Engineer: The target is pyroglutamyl-peptidase I from Cicadellidae: MAALSETQPDEELNNLVCEARNTVIVTGFGPFQNHNINASWEAVRLLPSTGIESDLNICLVTEQIPVSYNDVGTKIPKLWNSYKPLLVVHVGVSHLARKITLEQAAQKSGYDRQDIYGQTPACNECCVGSTPLIRSGLDINQLSNTINSTSETVQTCLSDDAGRYLCEYIYYTSLSIDKTRSIFVHVPPLDQPYSAQQLAEGLAAIVRCLVQQLRDPQLDKVAIS

The starting binder is a nanobody, numbered sequentially along its chain: QVQLVESGGGLVQAGGSLRLSCAASGRTSNLIVMGWFRQAPGKEREIVGAINTIFIKTYYADSVRGRVTISRDYAQNTVYLQMNSLKPEDTAVYYCAAYGAGKNKLSTREEDYDYWGQGTQVTVSS

A model of the two together, with the target as the first chain:
Amino acid sequence: MAALSETQPDEELNNLVCEARNTVIVTGFGPFQNHNINASWEAVRLLPSTGIESDLNICLVTEQIPVSYNDVGTKIPKLWNSYKPLLVVHVGVSHLARKITLEQAAQKSGYDRQDIYGQTPACNECCVGSTPLIRSGLDINQLSNTINSTSETVQTCLSDDAGRYLCEYIYYTSLSIDKTRSIFVHVPPLDQPYSAQQLAEGLAAIVRCLVQQLRDPQLDKVAIS
Amino acid sequence: QVQLVESGGGLVQAGGSLRLSCAASGRTSNLIVMGWFRQAPGKEREIVGAINTIFIKTYYADSVRGRVTISRDYAQNTVYLQMNSLKPEDTAVYYCAAYGAGKNKLSTREEDYDYWGQGTQVTVSS
């Protein structure tokens, strides 16, 4: 409160009000059905060891989310409100994927599969947002091209259909909050073909690319389509 | 569309240290590889080192390995070349260079680099 510092108080207070967003939130999913290990969480768990916090001068927040509509619906808005993040990356496993899959959009409706507690959302739709389909405002095509041209280990592909389950539900939730700061990434199962470490390195590269987009002046936000 | 500006060159005694900076401006989100080249009088321009900024892989030429480090400040779009234990043979004009997607993941060939700075002189006296 009282400023006994070597700096001018008025200038210091003005700078504090203009503090930039620096938090990146990355979520993975917990166990479901008879799968005690979820590749998405195993990759996210390793993400801090890749050095992206110091490399990017960010605060990295990792969170494991239950495969539950209610937990997504309560926890995700709280994370957005608490951290005011620069970027939110949701990670889920797709047993059909053989590449890291970058999801471009999410639908509000069609959630008729029961979660780990036997529940579906009211009216089989996400209770937030009003738009039937929300596309990410991030330049995901540029992201895919960049990763594929520079990676010696992982490859990416694009998708417009996240599968109408918790992966798409969590994605729609974040897109409805801020589509310019939200992306969903599907990863293959462990060792089919990527190890957990290779997936973590791929996620780190994705975060580096997207943080760079977000800190670059407005080009990606202007190119909305 | 991308401009690169080097700074930090100058005169230093053998055994000393110097840090070169390369500030990038413009559409820097398109840049994937940043490199440092040098050209001594009467010699061809040669690579000093390069960094892939997406997967954080580095290359250093044998003549400087163990004496230089490339690092990046993503917030300021600046790449640094820290040079230690400088020798008179390190005397050269040092150039920052960069390129984007669609090329080798970490090229050492100058023809692969699309954007170049003006160069900064480093002189190492004995």
């Amino acid at each position: 409160m009282a400023a006994l510092s070597e700096t001018q108080p008025d200038e210091e207070l003005n700078n504090l009000v203009c503090e930039a967003r620096n938090t990146v939130i990355v979520t993975g999913f917990g166990p479901f059905q008879n799968h005690n290990i979820n590749a998405s969480w195993e990759a996210v768990r390793l993400l801090p060891s890749t050095g992206i916090e110091s490399d990017l001068n960010i605060c990295l927040v990792t969170e494991q989310i239950p495969v539950s509509y209610n937990d997504v619906g309560t926890k995700i808005p709280k994370l957005w409100n608490s951290y005011k993040p620069l970027l939110v990356v949701h990670v889920g496993v797709s047993h059909l994927a053989r590449k890291i899959t970058l999801e471009q959009a999410a639908q509000k409706s069609g959630y008729d599969r029961q979660d780990i507690y036997g529940q579906t959302p009211a009216c089989n739709e996400c209770c937030v947002g009003s738009t039937p389909l929300i596309r990410s405002g991030l330049d995901i095509n540029q992201l895919s091209n960049t990763i594929n041209s520079t990676s010696e280990t992982v490859q990416t592909c694009l998708s417009d259909d996240a599968g109408r389950y918790l992966c798409e539900y969590i994605y729609y939730t974040s897109l409805s909050i801020d589509k310019t700061r939200s992306i969903f990434v599907h990863v293959p199962p462990l060792d089919q073909p990527y190890s957990a470490q290779q997936l973590a390195e791929g996620l780190a590269a994705i975060v580096r690319c997207l943080v760079q987009q977000l800190r670059d002046p407005q080009l990606d936000k202007v190119a909305i389509s | 569309q991308v401009q690169l500006v080097e700074s930090g060159g100058g005169l230093v005694q053998a055994g000393g240290s110097l840090r070169l900076s390369c500030a990038a401006s413009g559409r820097t989100s398109n840049l994937i590889v940043m490199g440092w080249f040098r050209q001594a009088p009467g010699k061809e321009r040669e690579i000093v080192g390069a960094i892939n900024t997406i997967f954080i892989k580095t290359y250093y030429a044998d003549s400087v390995r163990g004496r230089v480090t490339i690092s990046r400040d993503y917030a300021q779009n600046t790449v640094y070349l820290q040079m230690n234990s400088l020798k008179p043979e390190d005397t050269a004009v040092y150039y920052c260079a960069a390129y984007g997607a669609g090329k080798n993941k970490l090229s050492t060939r100058e023809e692969d680099y699309d954007y170049w700075g003006q160069g900064t002189q480093v002189t190492v006296s004995s």

Where does it sit?

Analyst: On a mostly helical patch of the target, including Gln142 to Thr150, Glu201 to Gln213, Asp55 and Leu56, plus neighboring loops. Every structure and outcome here reflects a computational prediction, not an experiment.

Engineer: The first round makes Arg27→Trp and Thr28→Ser in CDR1, and Ile56→Pro in CDR2. The first two graze target Asp216, while Ile56 rests against target Arg208.

Analyst: Predicted binding is about unchanged. Trp27 and Ser28 remain peripheral, and Pro56 still meets Arg208. Binder Ser29 trades a hydrogen bond to Asp216 for one to target Gln142. The starting design stays.

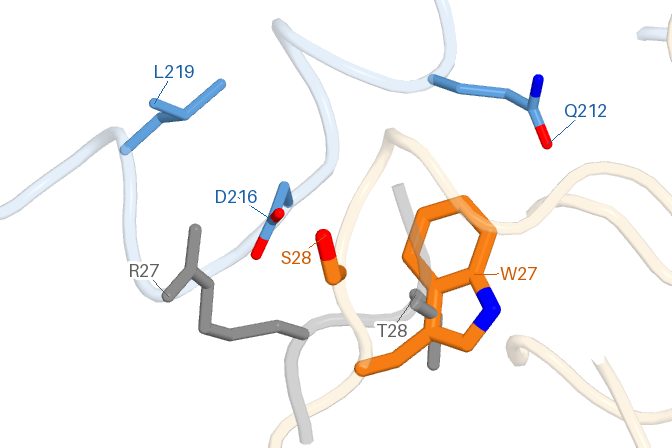
Arg27→Trp and Thr28→Ser near Gln212, Asp216 and Leu219, with old side chains gray, new ones orange and target residues blue. Here and below, any dashes link polar atoms that lie close in one sampled model; the text counts only contacts that most of the models share.

Engineer: What about Phe55→Leu? That CDR2 ring lies against target Ile147, Thr150, Ser151 and Ala205.

Analyst: This is expected to be a far weaker binder, with no reliable placement on the target. Leucine is hydrophobic too, so the ring's size and flat shape probably matter.

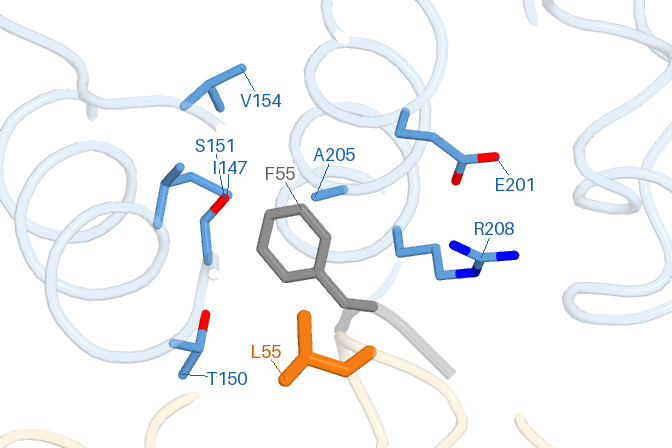
Phe55→Leu among target Ile147, Thr150, Ser151, Val154 and Ala205.

Engineer: Next is Asn104→Gly in CDR3, where the asparagine has no lasting target contact.

Analyst: We expect a stronger binder, and it becomes the best design so far. Gly104 only brushes target Ser149, but binder Asn52 gains a hydrogen bond to target Thr150, and binder Ile54 now packs there. Removing the side chain may let the loops settle better.

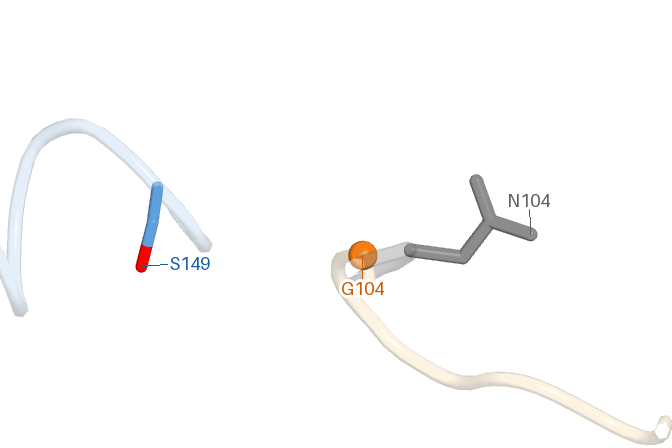
Asn104→Gly beside target Ser149.

Engineer: Now Arg27→Leu, with Ala101→Ser and Gly102→Tyr in CDR3. Arg27 leans on target Gln218, and the others graze target Ser149.

Analyst: A much weaker binder is predicted, without a dependable pose. Tyrosine might crowd CDR3, but no change is isolated.

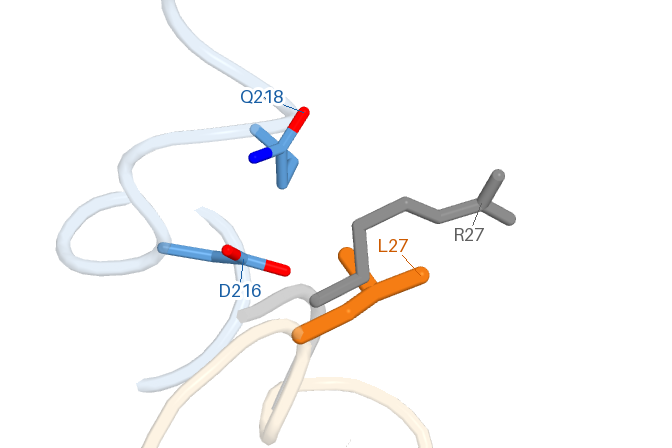
Arg27→Leu near target Asp216 and Gln218.

Engineer: And Thr28→Ile, Asn30→His and Thr53→Arg? Thr28 skims target Asp216, Asn30 hydrogen-bonds to target Gln142, and Thr53 skims target Arg208 and Gln212.

Analyst: It is expected to bind about as well as the best design so far, which stays. His30 loses the Gln142 bond while Arg53 makes one to Gln212, perhaps an even trade. Ile28 has little contact.

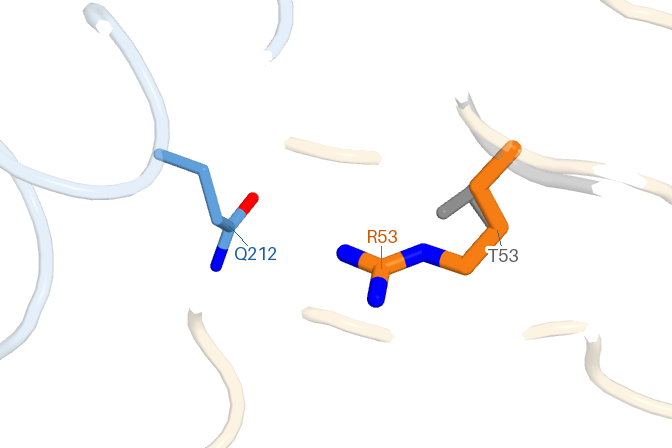
Thr53→Arg beside target Gln212.

Engineer: Then come Ser29→Arg, Ile32→Ser and Phe55→Ile. Ser29 hydrogen-bonds to target Asp216, Ile32 in CDR1 covers target Thr146 and Thr150, and Phe55 sits against Thr150 and its neighbors.

Analyst: That combination is expected to be a far weaker binder, and no convincing complex emerges. Losing the ring could be enough, as with leucine, though the other changes may contribute.

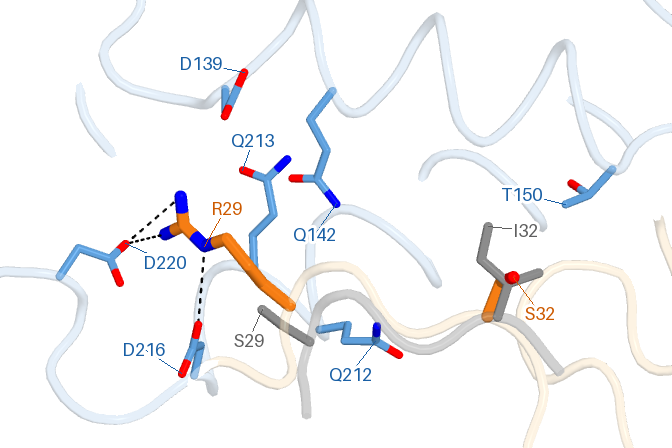
Ser29→Arg and Ile32→Ser near target Gln142, Thr150, Gln212 and Asp216.

Engineer: How does Gly104→Glu fare? The glycine lightly touches target Ser149.

Analyst: It gives a weaker binder in the prediction, so glycine stays. Glu104 finds no stable partner, and binder Asn52 and Ile54 lose their contacts with target Thr150. Both asparagine and glutamate trail glycine, suggesting that a side chain here hinders the fit.

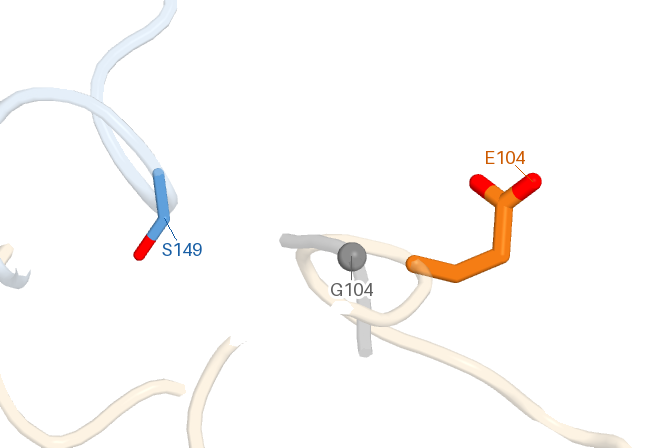
Gly104→Glu near target Ser149.

Engineer: Consider Asn52→Phe, Ile54→Val and Gly102→Arg. Asn52 bonds to target Thr150, and Gly102 grazes target Ser149. Ile54 packs against target Thr146, Thr150, Ala205 and Cys209, with its backbone bonded to target Arg208.

Analyst: Expected binding is far weaker, and the pose is uncertain. Phenylalanine cannot make asparagine's hydrogen bond, valine fills less space, and arginine adds bulk. Any could be responsible.

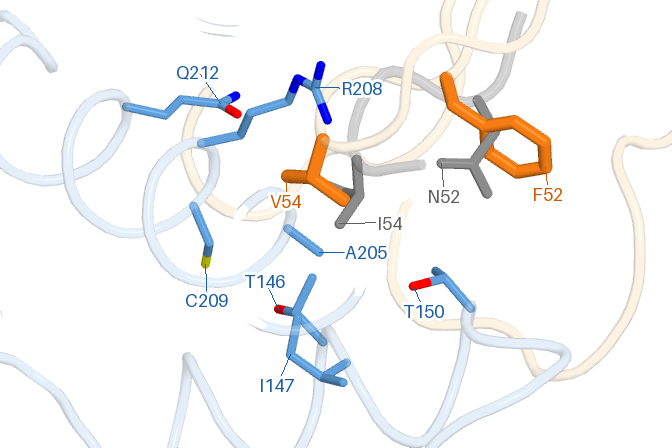
Asn52→Phe and Ile54→Val near target Thr146, Thr150, Ala205, Arg208 and Cys209.

Engineer: What of Lys105→Arg in CDR3? The lysine lies along target Thr150, Ser151 and Glu152, bonding to the Ser151 backbone.

Analyst: The predicted strength hardly moves, and lysine is kept. Arg105 still touches Thr150 and Glu152 but loses the bond, which suggests that bond contributes little.

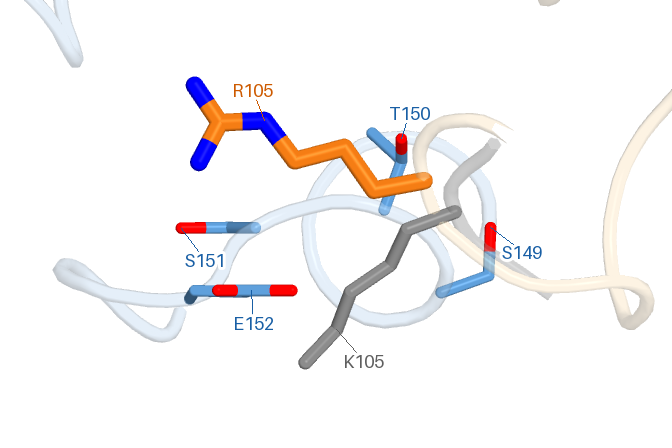
Lys105→Arg alongside target Ser149, Thr150, Ser151 and Glu152.

Engineer: The next round has Ser29→Thr, Ala101→Gly and Lys105→Leu. Ser29 bonds to target Asp216, Ala101 grazes target Ser149, and Lys105 runs along target Thr150 to Glu152.

Analyst: Together they are expected to make a stronger binder, and all are carried forward. Thr29 packs against target Gln212, Asp216 and Leu219, and Leu105 against Glu152. New hydrogen bonds run from the backbones of binder Thr28, Gly102 and Gly104 to target Gln212, Ser149 and Thr150, respectively. A more flexible CDR3 may fit more closely, but the credit cannot be divided.

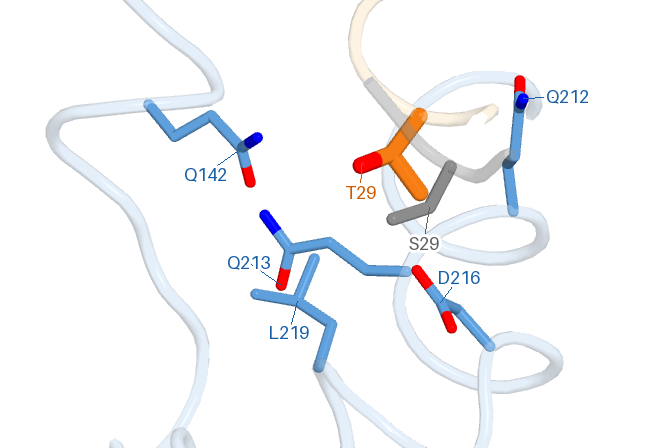
Ser29→Thr near target Gln212, Asp216 and Leu219.

Engineer: Now Ile32→Glu, Asn52→Asp and Lys103→Arg. Ile32 covers target Thr146 and Thr150, Asn52 bonds to Thr150, and Lys103 skims target Ser149.

Analyst: The result is expected to be a much weaker binder, lacking a trustworthy pose. Burying acidic groups against uncharged threonines is plausibly costly, though no change is tested alone.

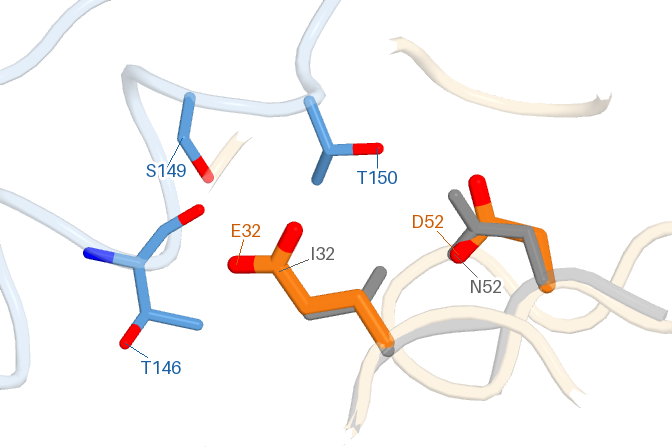
Ile32→Glu and Asn52→Asp, overlaid on the earlier design's pose, near target Thr146, Ser149 and Thr150.

Engineer: And Asn30→Ile, Ile54→Phe and Gly102→Ile? Asn30 brushes target Gln142, Ile54 packs against target Thr146, Ala205 and Cys209, and Gly102 bonds backbone to backbone with target Ser149.

Analyst: The prediction is a far weaker binder with no settled position. Extra bulk at 54 or 102 may not fit. Every replacement of Gly102 so far accompanies a large drop, though always with other changes.

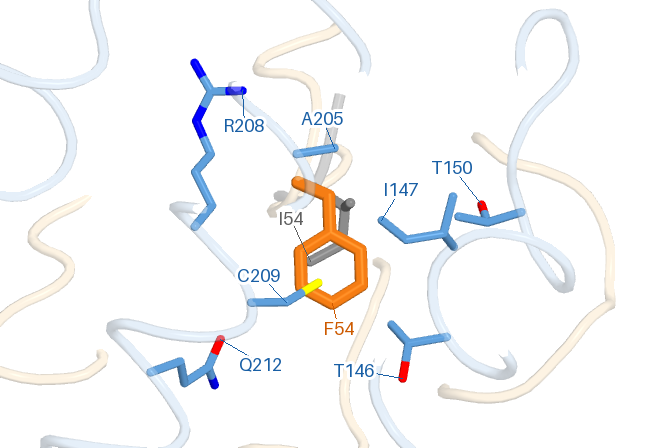
Ile54→Phe, overlaid on the earlier design's pose, near target Thr146, Ala205, Arg208 and Cys209.

Engineer: What does Ile32→Gln do alone, replacing the isoleucine over target Thr146 and Thr150?

Analyst: It is expected to be a far weaker binder. Gln32 keeps Thr146 and gains a hydrogen bond to target Ser149, but leaves Thr150. Nonpolar contact across both threonine methyl groups seems worth more than that bond.

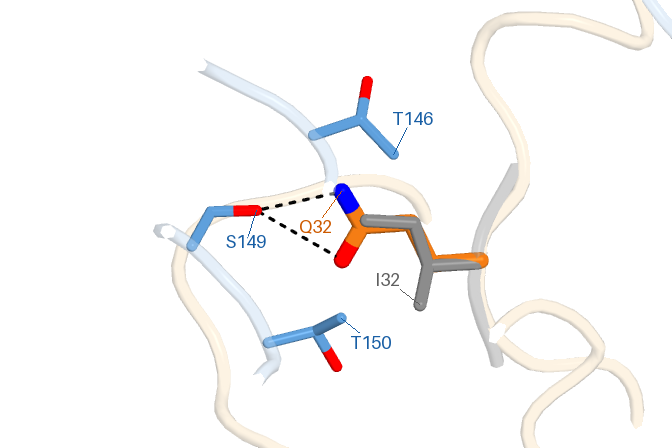
Ile32→Gln beside target Thr146, Ser149 and Thr150.

Engineer: Then Thr29→Ser, Ile32→Val and Leu105→Lys. Thr29 touches target Gln212, Asp216 and Leu219, Ile32 spans those threonines, and Leu105 meets target Glu152.

Analyst: A weaker binder is expected, so none is kept. Ser29 regains an Asp216 bond and Lys105 reaches Thr150 again, but Val32 misses Thr146, and binder Gly102 loses its bond to target Ser149. Valine may be too short, though the two reversions could also matter.

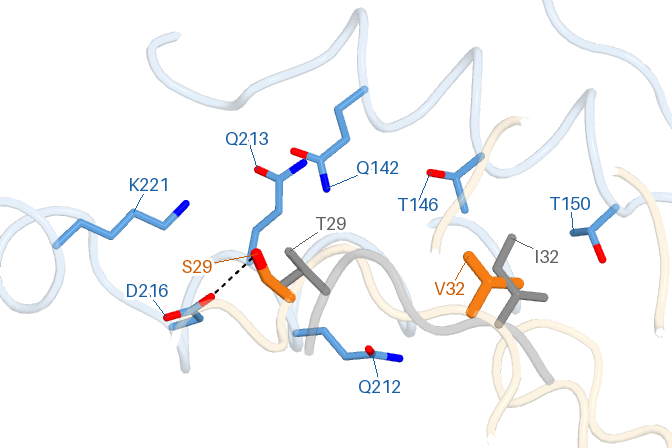
Thr29→Ser and Ile32→Val near target Thr146, Thr150, Gln212 and Asp216.

Engineer: Next are Thr28→Tyr, Ile54→Leu and Ile56→Lys. The Thr28 backbone bonds to target Gln212, Ile54 contacts target Thr146, Ala205, Arg208 and Cys209, and Ile56 rests on Arg208.

Analyst: This one is expected to be a stronger binder and becomes the best design so far. Tyr28 packs against target Cys209, Gln212 and Gln213, and hydrogen-bonds to target Gln142 and the Cys209 backbone. Leu54 keeps Cys209 and the backbone bond to Arg208. Lys56 forms a salt bridge with target Asp55, despite Arg208's positive charge nearby. Tyrosine's reach and the salt bridge are both plausible contributors.

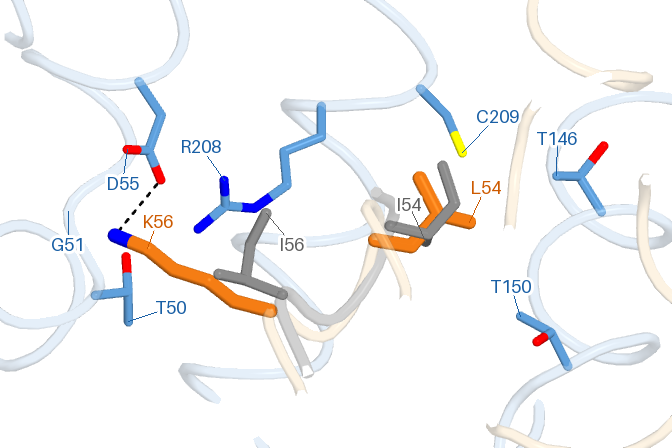
Ile54→Leu and Ile56→Lys near target Asp55, Arg208 and Cys209.

Engineer: What about Phe55→Asp? The ring now lies against target Thr150, Ser151, Val154 and Ala205.

Analyst: We expect a far weaker binder, with no credible pose. Like leucine and isoleucine, aspartate lacks the broad ring this spot appears to need, and it adds a charge.

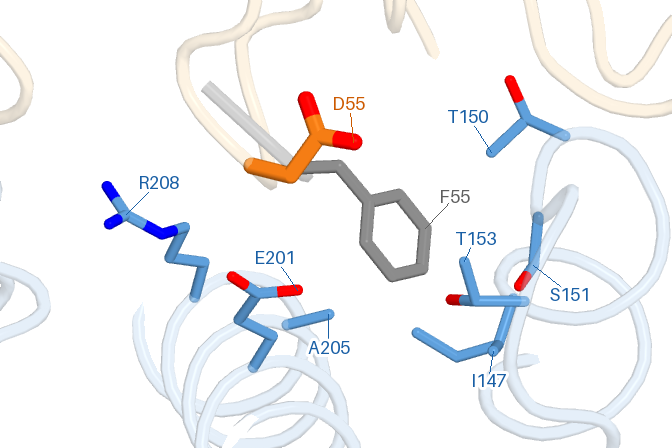
Phe55→Asp, overlaid on the earlier design's pose, near target Ile147, Thr150, Ser151 and Ala205.

Engineer: Which design comes out best overall?

Analyst: The one carrying Thr28→Tyr, Ser29→Thr, Ile54→Leu, Ile56→Lys, Ala101→Gly, Asn104→Gly and Lys105→Leu. It has a confidently modelled interface and is expected to be a far stronger binder than the start: QVQLVESGGGLVQAGGSLRLSCAASGRYTNLIVMGWFRQAPGKEREIVGAINTLFKKTYYADSVRGRVTISRDYAQNTVYLQMNSLKPEDTAVYYCAAYGGGKGLLSTREEDYDYWGQGTQVTVSS

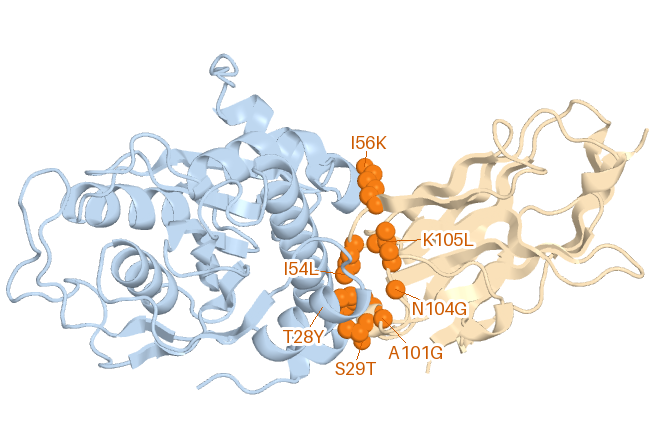
The final complex, with the target pale blue, the binder pale orange and changed side chains as orange spheres.

Engineer: So what does this target want from a binder?

Analyst: The predictions favor a hydrophobic center, with binder Phe55 against target Thr150, Val154 and Ala205, and binder Ile32 across target Thr146 and Thr150. They also favor Gly104, which lets the backbone bond to Thr150. Single changes support all three.

From combined changes, they favor binder Tyr28 reaching target Gln142 and Cys209, leucine at 54, and Lys56 paired with target Asp55. Binder Asn52 and Gly102 supply hydrogen bonds worth preserving, and Thr29, Gly101 and Leu105 arrive as a helpful set.

They argue against losing the ring at 55, polar or shorter side chains at 32, and bulk at 102 or 104. An added hydrogen bond is not predicted to make up for lost packing at the center.